The binder covered an exposed β-strand near the C-terminus of a universal stress protein from Paracoccaceae, along with a neighbouring helix and the protein's N-terminus.

Target sequence: MFKSILVPIDLNHEETWTEALPLAVRMARESGAALHVTSVVPDFGSAIVQSYFPADFETKALERAESELERIVAEAVPADLKYQLHLEHGSIRKHIMDQVRATGADLIIMAAHAPDQFREILVGSHADWIVRHAPVSVFVVRSPAP

The starting design was a 66-residue minibinder: GRIFVEIYLRRGGYEVVARIPLPTFRAMLENGEFVPFIDAVRAYLEEMSDTPEEFEVEMRLVREEQ

Structure prediction before any mutation:
């Protein structure tokens, strides 16, 4: 069975973890796989954009994201199951692929949710890209539309 | 391009789509890991959907465009 499971989540869209984490926990228990949960805080791009923000803005954004990730996983993953959390800021696609390499993941589990007008396109685009380009197994969870 | 097995597992409106490289799928069959995989996903779907509907499985072979 799988040995290392990577679960990318979007901290702004709860369905990405409320649907994906329960499946990942079950798969990790069945296989004895290492469980890795990862997220990314997007870069703000150029130095010009960054100069309009307080000097510690990115650090504080990362600290908030880390706290939220810890809360989410503590609620979703049983205390007796070991896991690792991975958080960086940067490009979502690059970060996920870097984490596949770093964790030795042989399975990615992710959720695709019912889209809103523009965010649906972006979220679906990332999931579709990962499915098409990942060199490992990918499970996509879909829920009924609300 | 590479060949994948796509497995669609459904219950109660929930769906898991497993996309598995063919060599990995063959290894799962050879090692007796396919049935435990299906059972784990079935149990997940039973937890996510409180419905009497049956568990459905569909499989396809797909080629990666490259």
């Amino acid at each position: 069975m799988f040995k290392s499971i990577l679960v990318p989540i979007d901290l702004n869209h709860e369905e990405t973890w409320t649907e994906a984490l329960p499946l990942a926990v079950r798969m990790a228990r069945e296989s004895g796989a290492a469980l890795h949960v990862t997220s990314v805080v997007p870069d703000f791009g150029s130095a010009i954009v960054q100069s309009y923000f307080p000097a510690d803005f990115e650090t504080k954004a990362l600290e908030r994201a880390e706290s939220e990730l810890e809360r989410i996983v503590a609620e979703a993953v049983p205390a007796d199951l070991k896991y690792q959390l991975h958080l960086e800021h940067g490009s979502i696609r690059k970060h996920i692929m870097d984490q596949v390499r770093a964790t030795g993941a042989d399975l990615i589990i992710m959720a695709a949710h019912a889209p809103d007008q523009f965010r649906e396109i972006l979220v679906g685009s990332h999931a579709d890209w990962i499915v098409r380009h990942a060199p490992v197994s990918v499970f996509v969870v879909r829920s009924p539309a609300p | 391009g590479r060949i994948f097995v796509e497995i669609y597992l459904r219950r109660g409106g929930y769906e898991v789509v497993a996309r598995i490289p063919l060599p990995t799928f063959r290894a799962m069959l050879e090692n007796g890991e396919f049935v435990p995989f299906i059972d784990a996903v079935r149990a997940y779907l039973e937890e996510m959907s409180d419905t009497p509907e049956e568990f459905e499985v569909e499989m396809r072979l797909v080629r990666e465009e490259q």

Its second strand formed backbone hydrogen bonds with target Val138, Val140 and Arg142, while its second helix lay against the target helix, from Glu19 to Glu30. All structures and effects described here were computed by modelling the interface, not measured. Each candidate was made from, and compared with, the best design so far, called the parent sequence.

## Candidate 1: M48A

M48A was predicted to destabilize the complex greatly. Met48, in the binder's second helix, had rested against target Glu19, which alanine is probably too short to reach. The candidate could not be placed reliably on the target, and that contact alone hardly explained so large an effect.

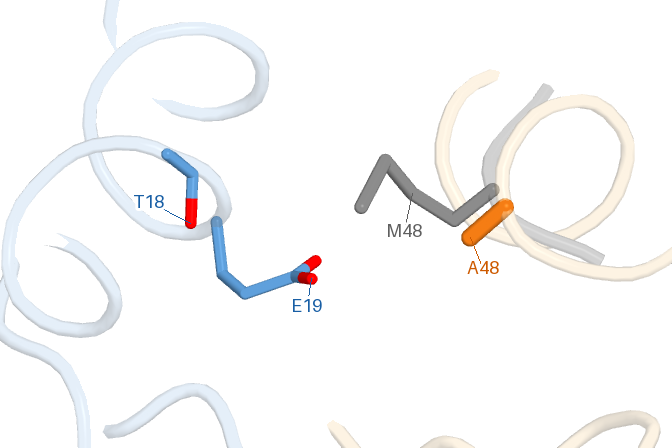
M48A is shown near target Thr18 and Glu19, with the old side chain gray, the new one orange and target residues blue. In every panel, a dashed line is a polar contact in that particular model; some don't hold up in repeat predictions, and the text doesn't count them.

## Candidate 2: Y44A

Predicted affinity decreased with Y44A. Binder Tyr44 had covered target Pro22, Leu23 and Val141 and hydrogen-bonded to the Glu19 backbone. Alanine reached only Leu23. Although binder Met48 now met Val141, this hydrophobic patch between the target's helix and strand was probably left underfilled.

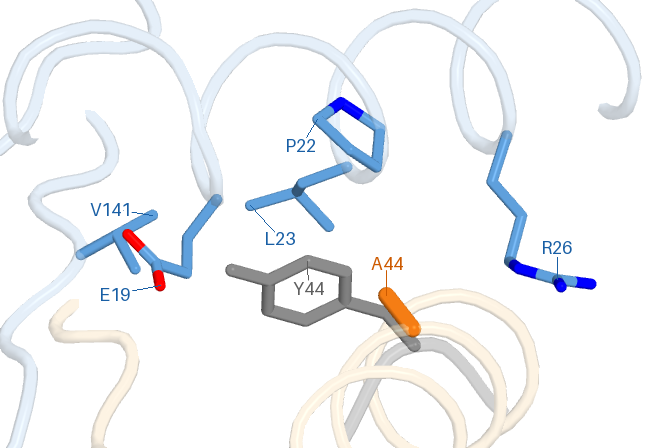
Y44A is shown with target Glu19, Pro22, Leu23, Arg26 and Val141.

## Candidate 3: G12P+G13Y

G12P+G13Y sharply decreased predicted affinity. Both binder loop glycines had only grazed the target around Pro144, and no dependable binding arrangement emerged for the candidate. Glycine permits backbone angles that other residues disfavor, so either replacement may have distorted the turn into the second strand.

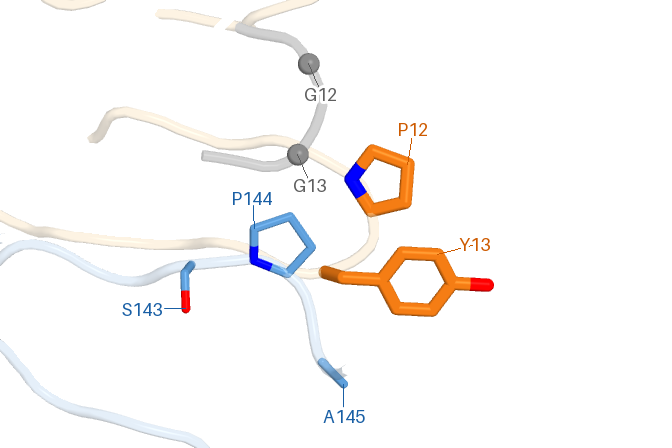
G12P+G13Y is overlaid on the parent's pose beside target Ser143, Pro144 and Ala145.

## Candidate 4: A18V+Y44F

The pair A18V+Y44F was predicted to destabilize the complex. Binder Phe44 kept the ring's packing without the hydrogen bond, and Val18 still touched target Phe139. However, binder Ile20 lost target Phe139 and binder Pro21 lost target Val136. The branched valine may have displaced the strand, although neither replacement was tested alone.

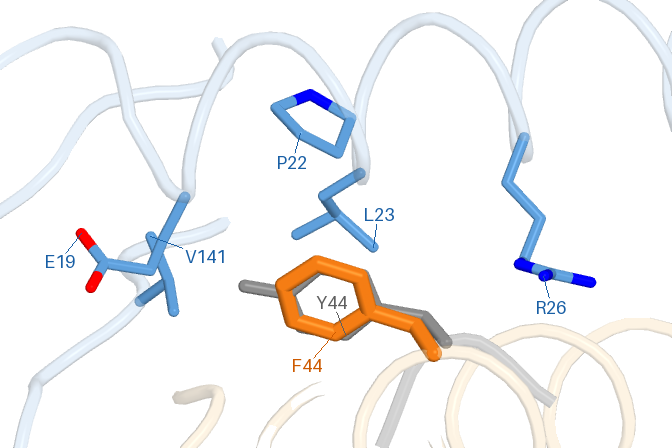
Y44F is shown among target Glu19, Pro22, Leu23, Arg26 and Val141.

## Candidate 5: R2I+I20K

A large decrease in predicted affinity followed R2I+I20K, and the binder's placement became uncertain. Binder Arg2 had been peripheral, whereas Ile20 had sat against target Phe139. Burying a charged lysine there could be costly, though a contribution from R2I was not excluded.

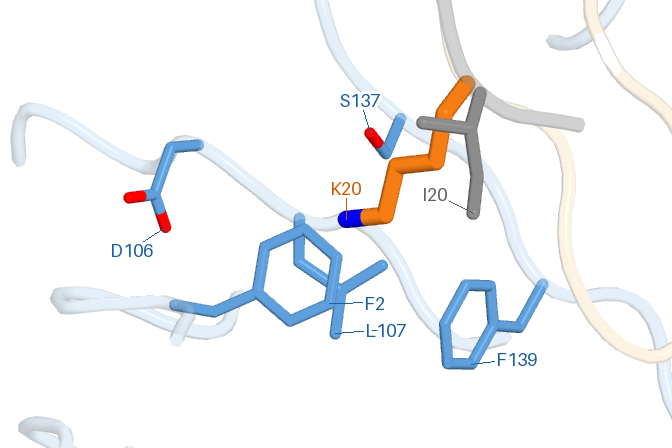
I20K is overlaid on the parent's pose near target Phe2, Leu107 and Phe139.

## Candidate 6: A18E+F37V

A18E+F37V was predicted to destabilize the complex severely, leaving no reliable model of it. Binder Ala18 and Phe37 had both contacted target Phe139, with Phe37 also reaching target Met1. Adding a charge and removing a ring probably spoiled this nonpolar cluster.

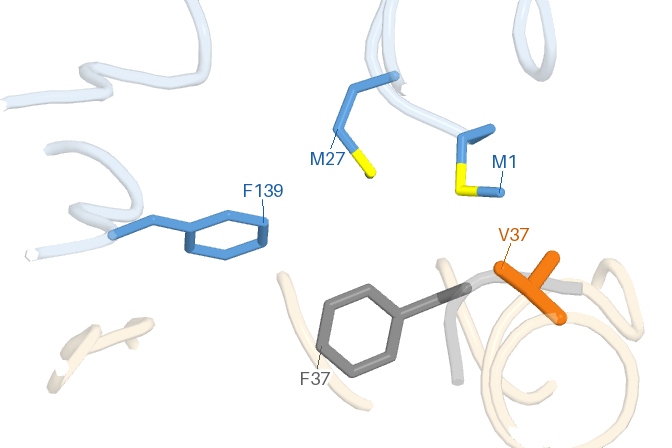
F37V is overlaid on the parent's pose with target Met1, Met27 and Phe139.

## Candidate 7: A43E+E47P

With A43E+E47P, predicted affinity decreased steeply and the binding geometry was unresolved. Binder Ala43 had touched target Arg26, and binder Glu47 had formed a salt bridge with it. Proline removes that charge and lacks the backbone hydrogen a helix needs, a plausible cause that could not be separated from A43E.

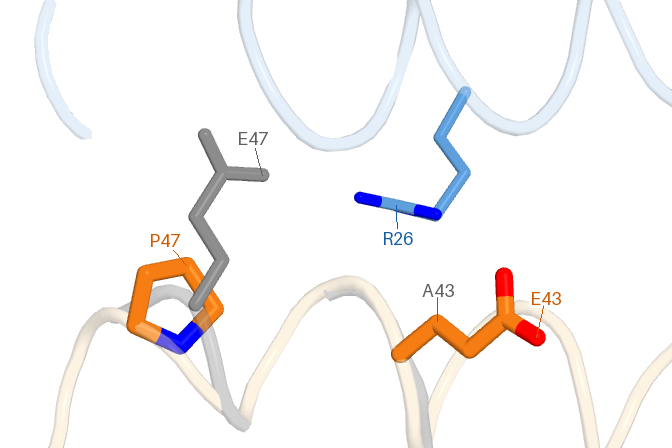
A43E+E47P is overlaid on the parent's pose beside target Arg26.

## Candidate 8: Y44H

Y44H decreased predicted affinity. Histidine touched target Glu19, Pro22 and Leu23 but lost both Val141 and the hydrogen bond, while binder Ala40 lost target Glu30. As with alanine, a smaller side chain apparently failed to span the patch.

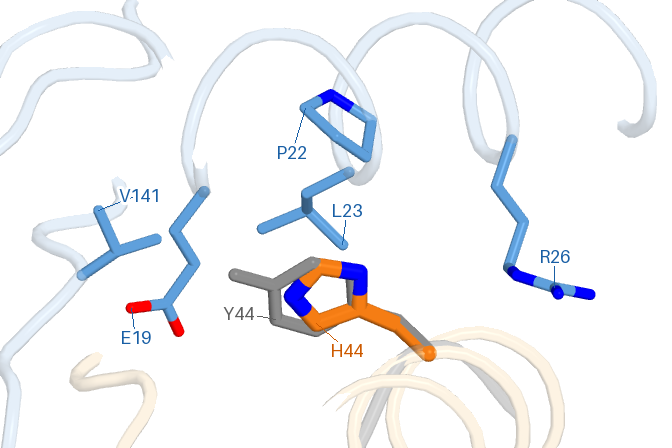
Y44H is shown with target Glu19, Pro22, Leu23, Arg26 and Val141.

## Candidate 9: A18W+R19W

The double replacement A18W+R19W was predicted to destabilize the complex. Binder Trp18 reached target Phe2 as well as Phe139, and Trp19 preserved the arginine's contacts. Binder Ile20 and Phe37, however, both lost Phe139, suggesting that added bulk crowded out the existing packing.

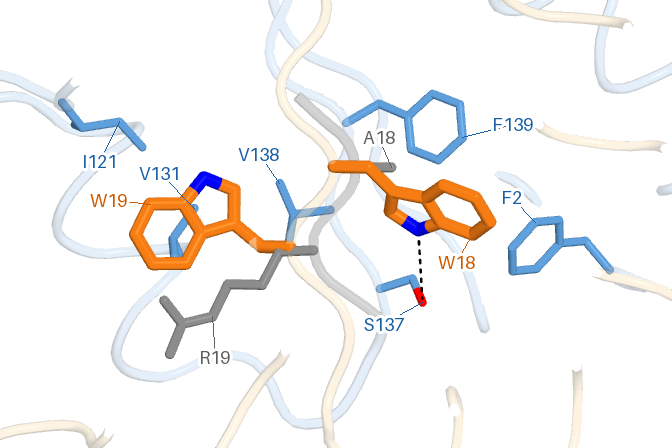
A18W+R19W is shown near target Phe2, Val131, Val138 and Phe139.

## Candidate 10: R19S+Y44F

Predicted affinity increased with R19S+Y44F, which became the parent sequence. Binder Ser19 gave up target Val131 but kept the backbone hydrogen bond to Val138. Binder Phe44 lay against target Glu19, Pro22, Leu23 and Val141, and binder Tyr14 gained contact with Glu19. The gain could not be assigned to either replacement, but it made A18V the likelier liability in candidate 4, which also carried Y44F.

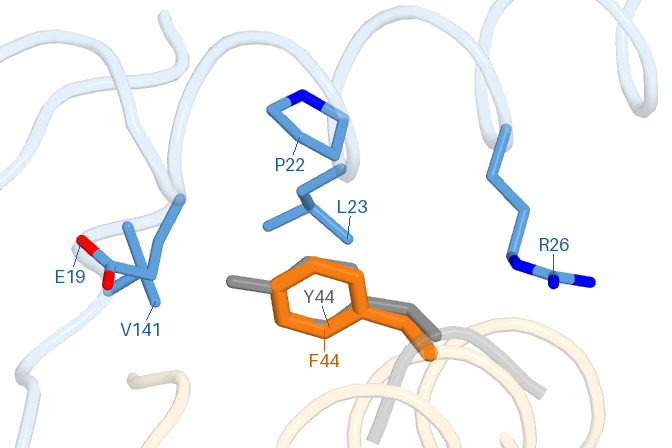
Y44F is shown against target Glu19, Pro22, Leu23, Arg26 and Val141.

## Candidate 11: P21R+T24Y

P21R+T24Y was predicted to destabilize the complex. Binder Pro21 had rested on target Val136 and Ser137; arginine kept Val136 and added hydrogen bonds with Pro135 and Ser137. Binder Tyr24 bonded to the backbone of target Met1 and Phe2. These added contacts did not explain the result, which may reflect the loss of proline's rigidity.

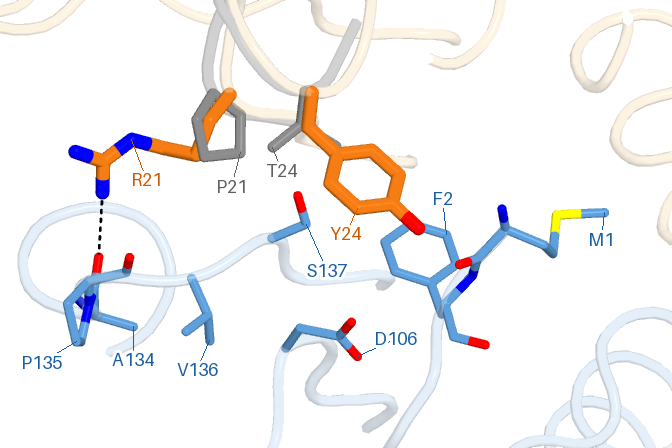
P21R+T24Y is shown near target Met1, Phe2, Pro135, Val136 and Ser137.

## Candidate 12: T24S

T24S left predicted affinity essentially unchanged and was not retained. In the binder's first helix, serine only brushed target Ser137, as threonine had. A new contact between binder Met28 and target Phe2 brought no evident benefit.

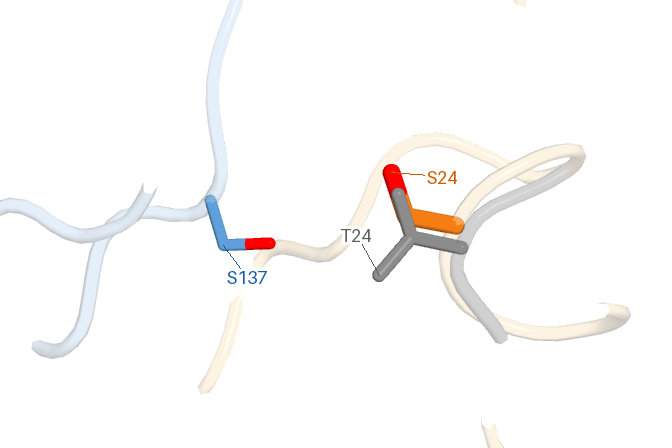
T24S is shown beside target Ser137.

## Candidate 13: E64H

E64H was predicted to stabilize the complex and entered the parent sequence. Glu64, on the binder's third strand, had scarcely reached target Arg132, whereas histidine settled against both Val131 and Arg132. Its largely neutral ring probably suited the valine and the arginine's long side chain better than a carboxylate did.

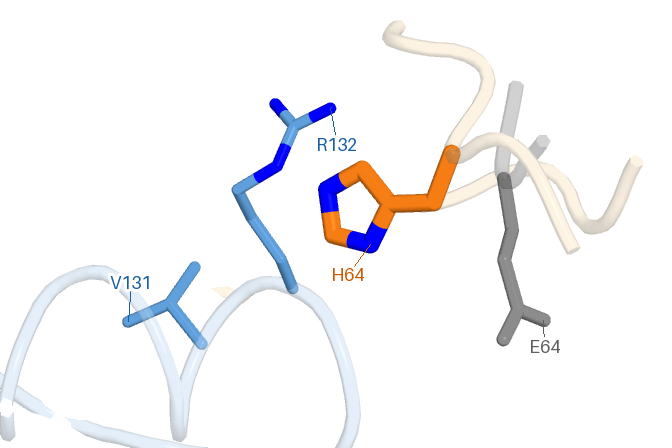
E64H is shown with target Val131 and Arg132.

## Candidate 14: G12A+V17T

G12A+V17T had no appreciable effect on predicted affinity, and the parent sequence was kept. Binder Ala12 remained at the fringe near target Pro144, and binder Thr17 preserved the backbone hydrogen bond to target Val140. Threonine shares valine's branched shape and strand preference, which may explain the tolerance.

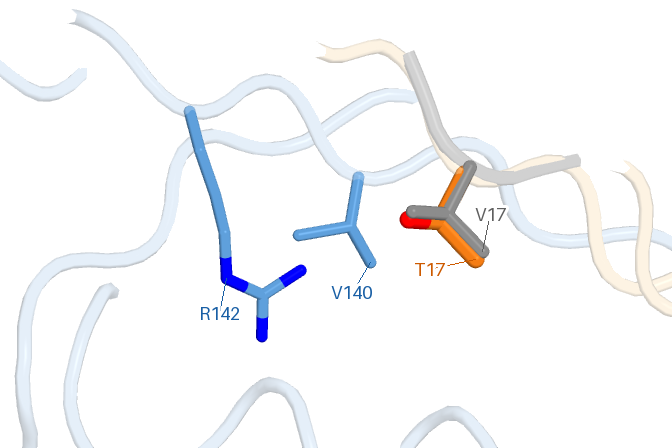
V17T is shown with target Val140 and Arg142.

## Candidate 15: E15R+M28K

Predicted affinity decreased greatly with E15R+M28K, which yielded no trustworthy placement. Binder Glu15 had formed a salt bridge with target Arg142, while binder Met28 had only skimmed target Met1. Repulsion between the arginines was one possible cause, and disturbance of the binder's first helix by lysine was another.

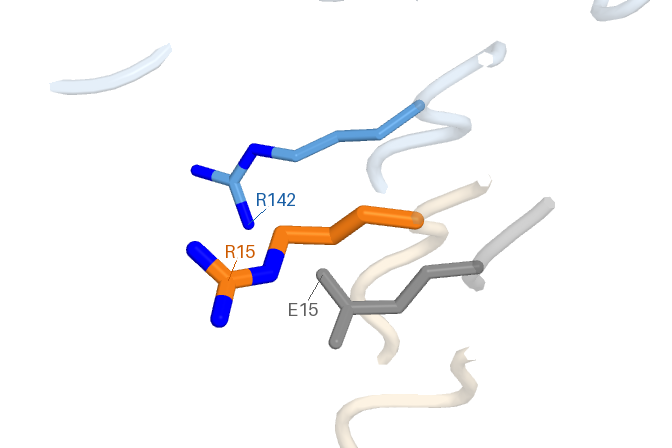
E15R is overlaid on the parent's pose beside target Arg142.

## Candidate 16: Y14K+T24S

The combination Y14K+T24S was predicted to destabilize the complex. Binder Tyr14 had lain across target Glu19, Ser143 and Pro144. Lysine formed a salt bridge with Glu19 and a hydrogen bond with Ser143 but lost Pro144, while binder Ser24 made no consistent contact. Since T24S alone had been neutral, the new polar bonds probably failed to compensate for the ring.

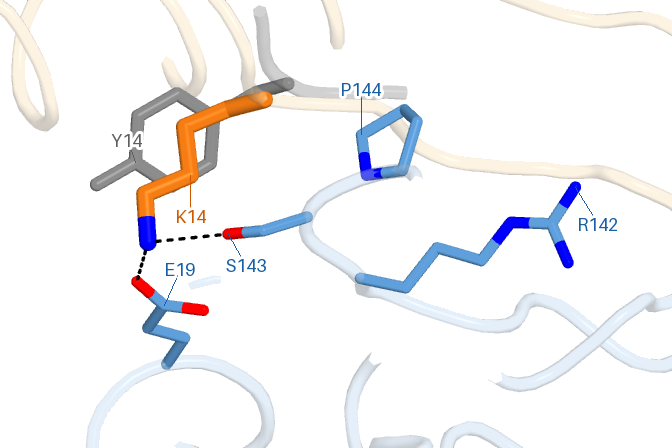
Y14K is shown with target Glu19, Arg142, Ser143 and Pro144.

## Candidate 17: E15I+F44Y

Predicted affinity held about level with E15I+F44Y, which was not carried forward. Binder Ile15 traded the salt bridge for packing against target Arg142 and kept the backbone bond. Binder Tyr44 regained its hydrogen bond to target Glu19, while binder Tyr14 and Ala40 lost target Glu19 and Glu30, respectively. Unless opposing effects cancelled, neither the salt bridge nor the hydroxyl mattered much.

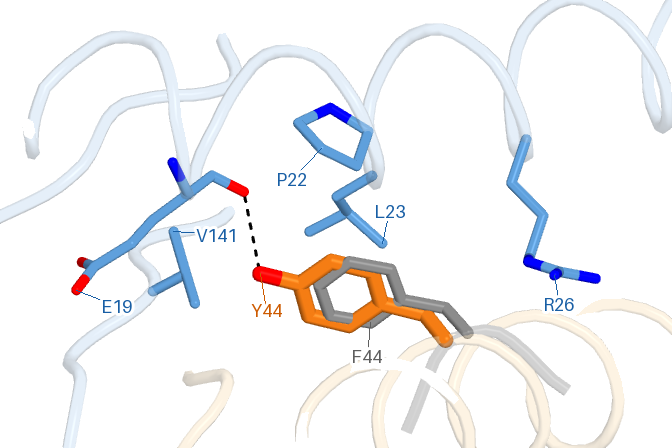
F44Y is shown with target Glu19, Pro22, Leu23, Arg26 and Val141.

## Candidate 18: E15A+A40V

E15A+A40V increased predicted affinity, and both replacements joined the parent sequence. Binder Ala15 lost the salt bridge but touched target Arg142 and retained their backbone bond. Binder Val40 reached target Met27 in addition to Arg26 and Glu30. Nearby, binder Phe44 gained Arg26 as Ala43 lost it, and binder Phe37 lost target Met1. Fuller packing between the helices was a plausible explanation, although A40V was not isolated.

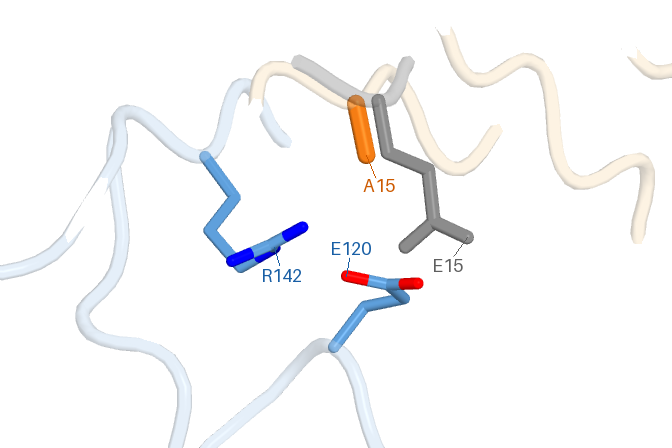
E15A is shown with target Glu120 and Arg142.

## Candidate 19: A18L+V40S

A18L+V40S was predicted to destabilize the complex strongly. Binder Ser40 exchanged valine's packing for a hydrogen bond to target Glu30. Binder Leu18 still met target Phe139, but binder Val16, Ile20 and Phe44 lost target Leu23, Phe139 and Val141, respectively. Crowding at position 18, polarity at position 40 or both may have disrupted the hydrophobic centre, despite new contacts from binder Phe37 to target Phe2 and Met27.

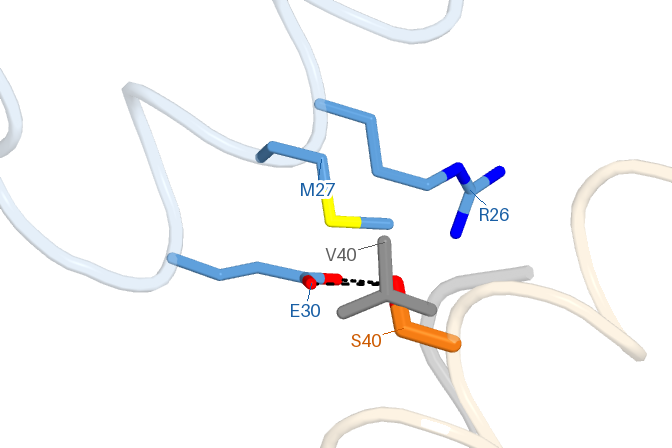
V40S is shown with target Arg26, Met27 and Glu30.

## Final design and target preferences

Candidate 18 was the best design overall, carrying E15A+R19S+A40V+Y44F+E64H, with a large increase in predicted affinity over the start and a confidently modelled interface.

Final sequence: GRIFVEIYLRRGGYAVVASIPLPTFRAMLENGEFVPFIDVVRAFLEEMSDTPEEFEVEMRLVRHEQ

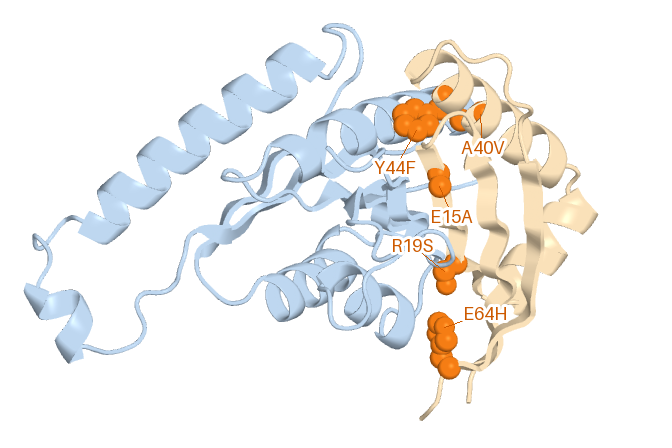
The final complex is shown with the target pale blue, the binder pale orange and side chains that differ from the start as orange spheres.

The predictions favored a binder strand paired with the target through the backbone of positions 15, 17 and 19, where alanine, valine and serine sufficed. Around target Phe139, they favored a small Ala18 with hydrophobic Ile20 and Phe37. Every larger residue at binder position 18 accompanied lower predicted affinity, though always alongside another replacement.

Against the target helix, the preferred binder had a compact hydrophobic Val40, phenylalanine or tyrosine at position 44, and Glu47 opposite target Arg26. Binder Met48 was favored over alanine, although it made no steady contact in the final model. At the edges, the predictions favored the binder rings Tyr14, Pro21 and His64.

Mostly on the evidence of paired replacements, the predictions disfavored charges near target Phe139, a positive charge facing target Arg142, serine at binder position 40, proline in the second helix, and rigid or bulky residues in the glycine turn. Extra hydrogen bonds or salt bridges were not predicted to make up for lost nonpolar packing.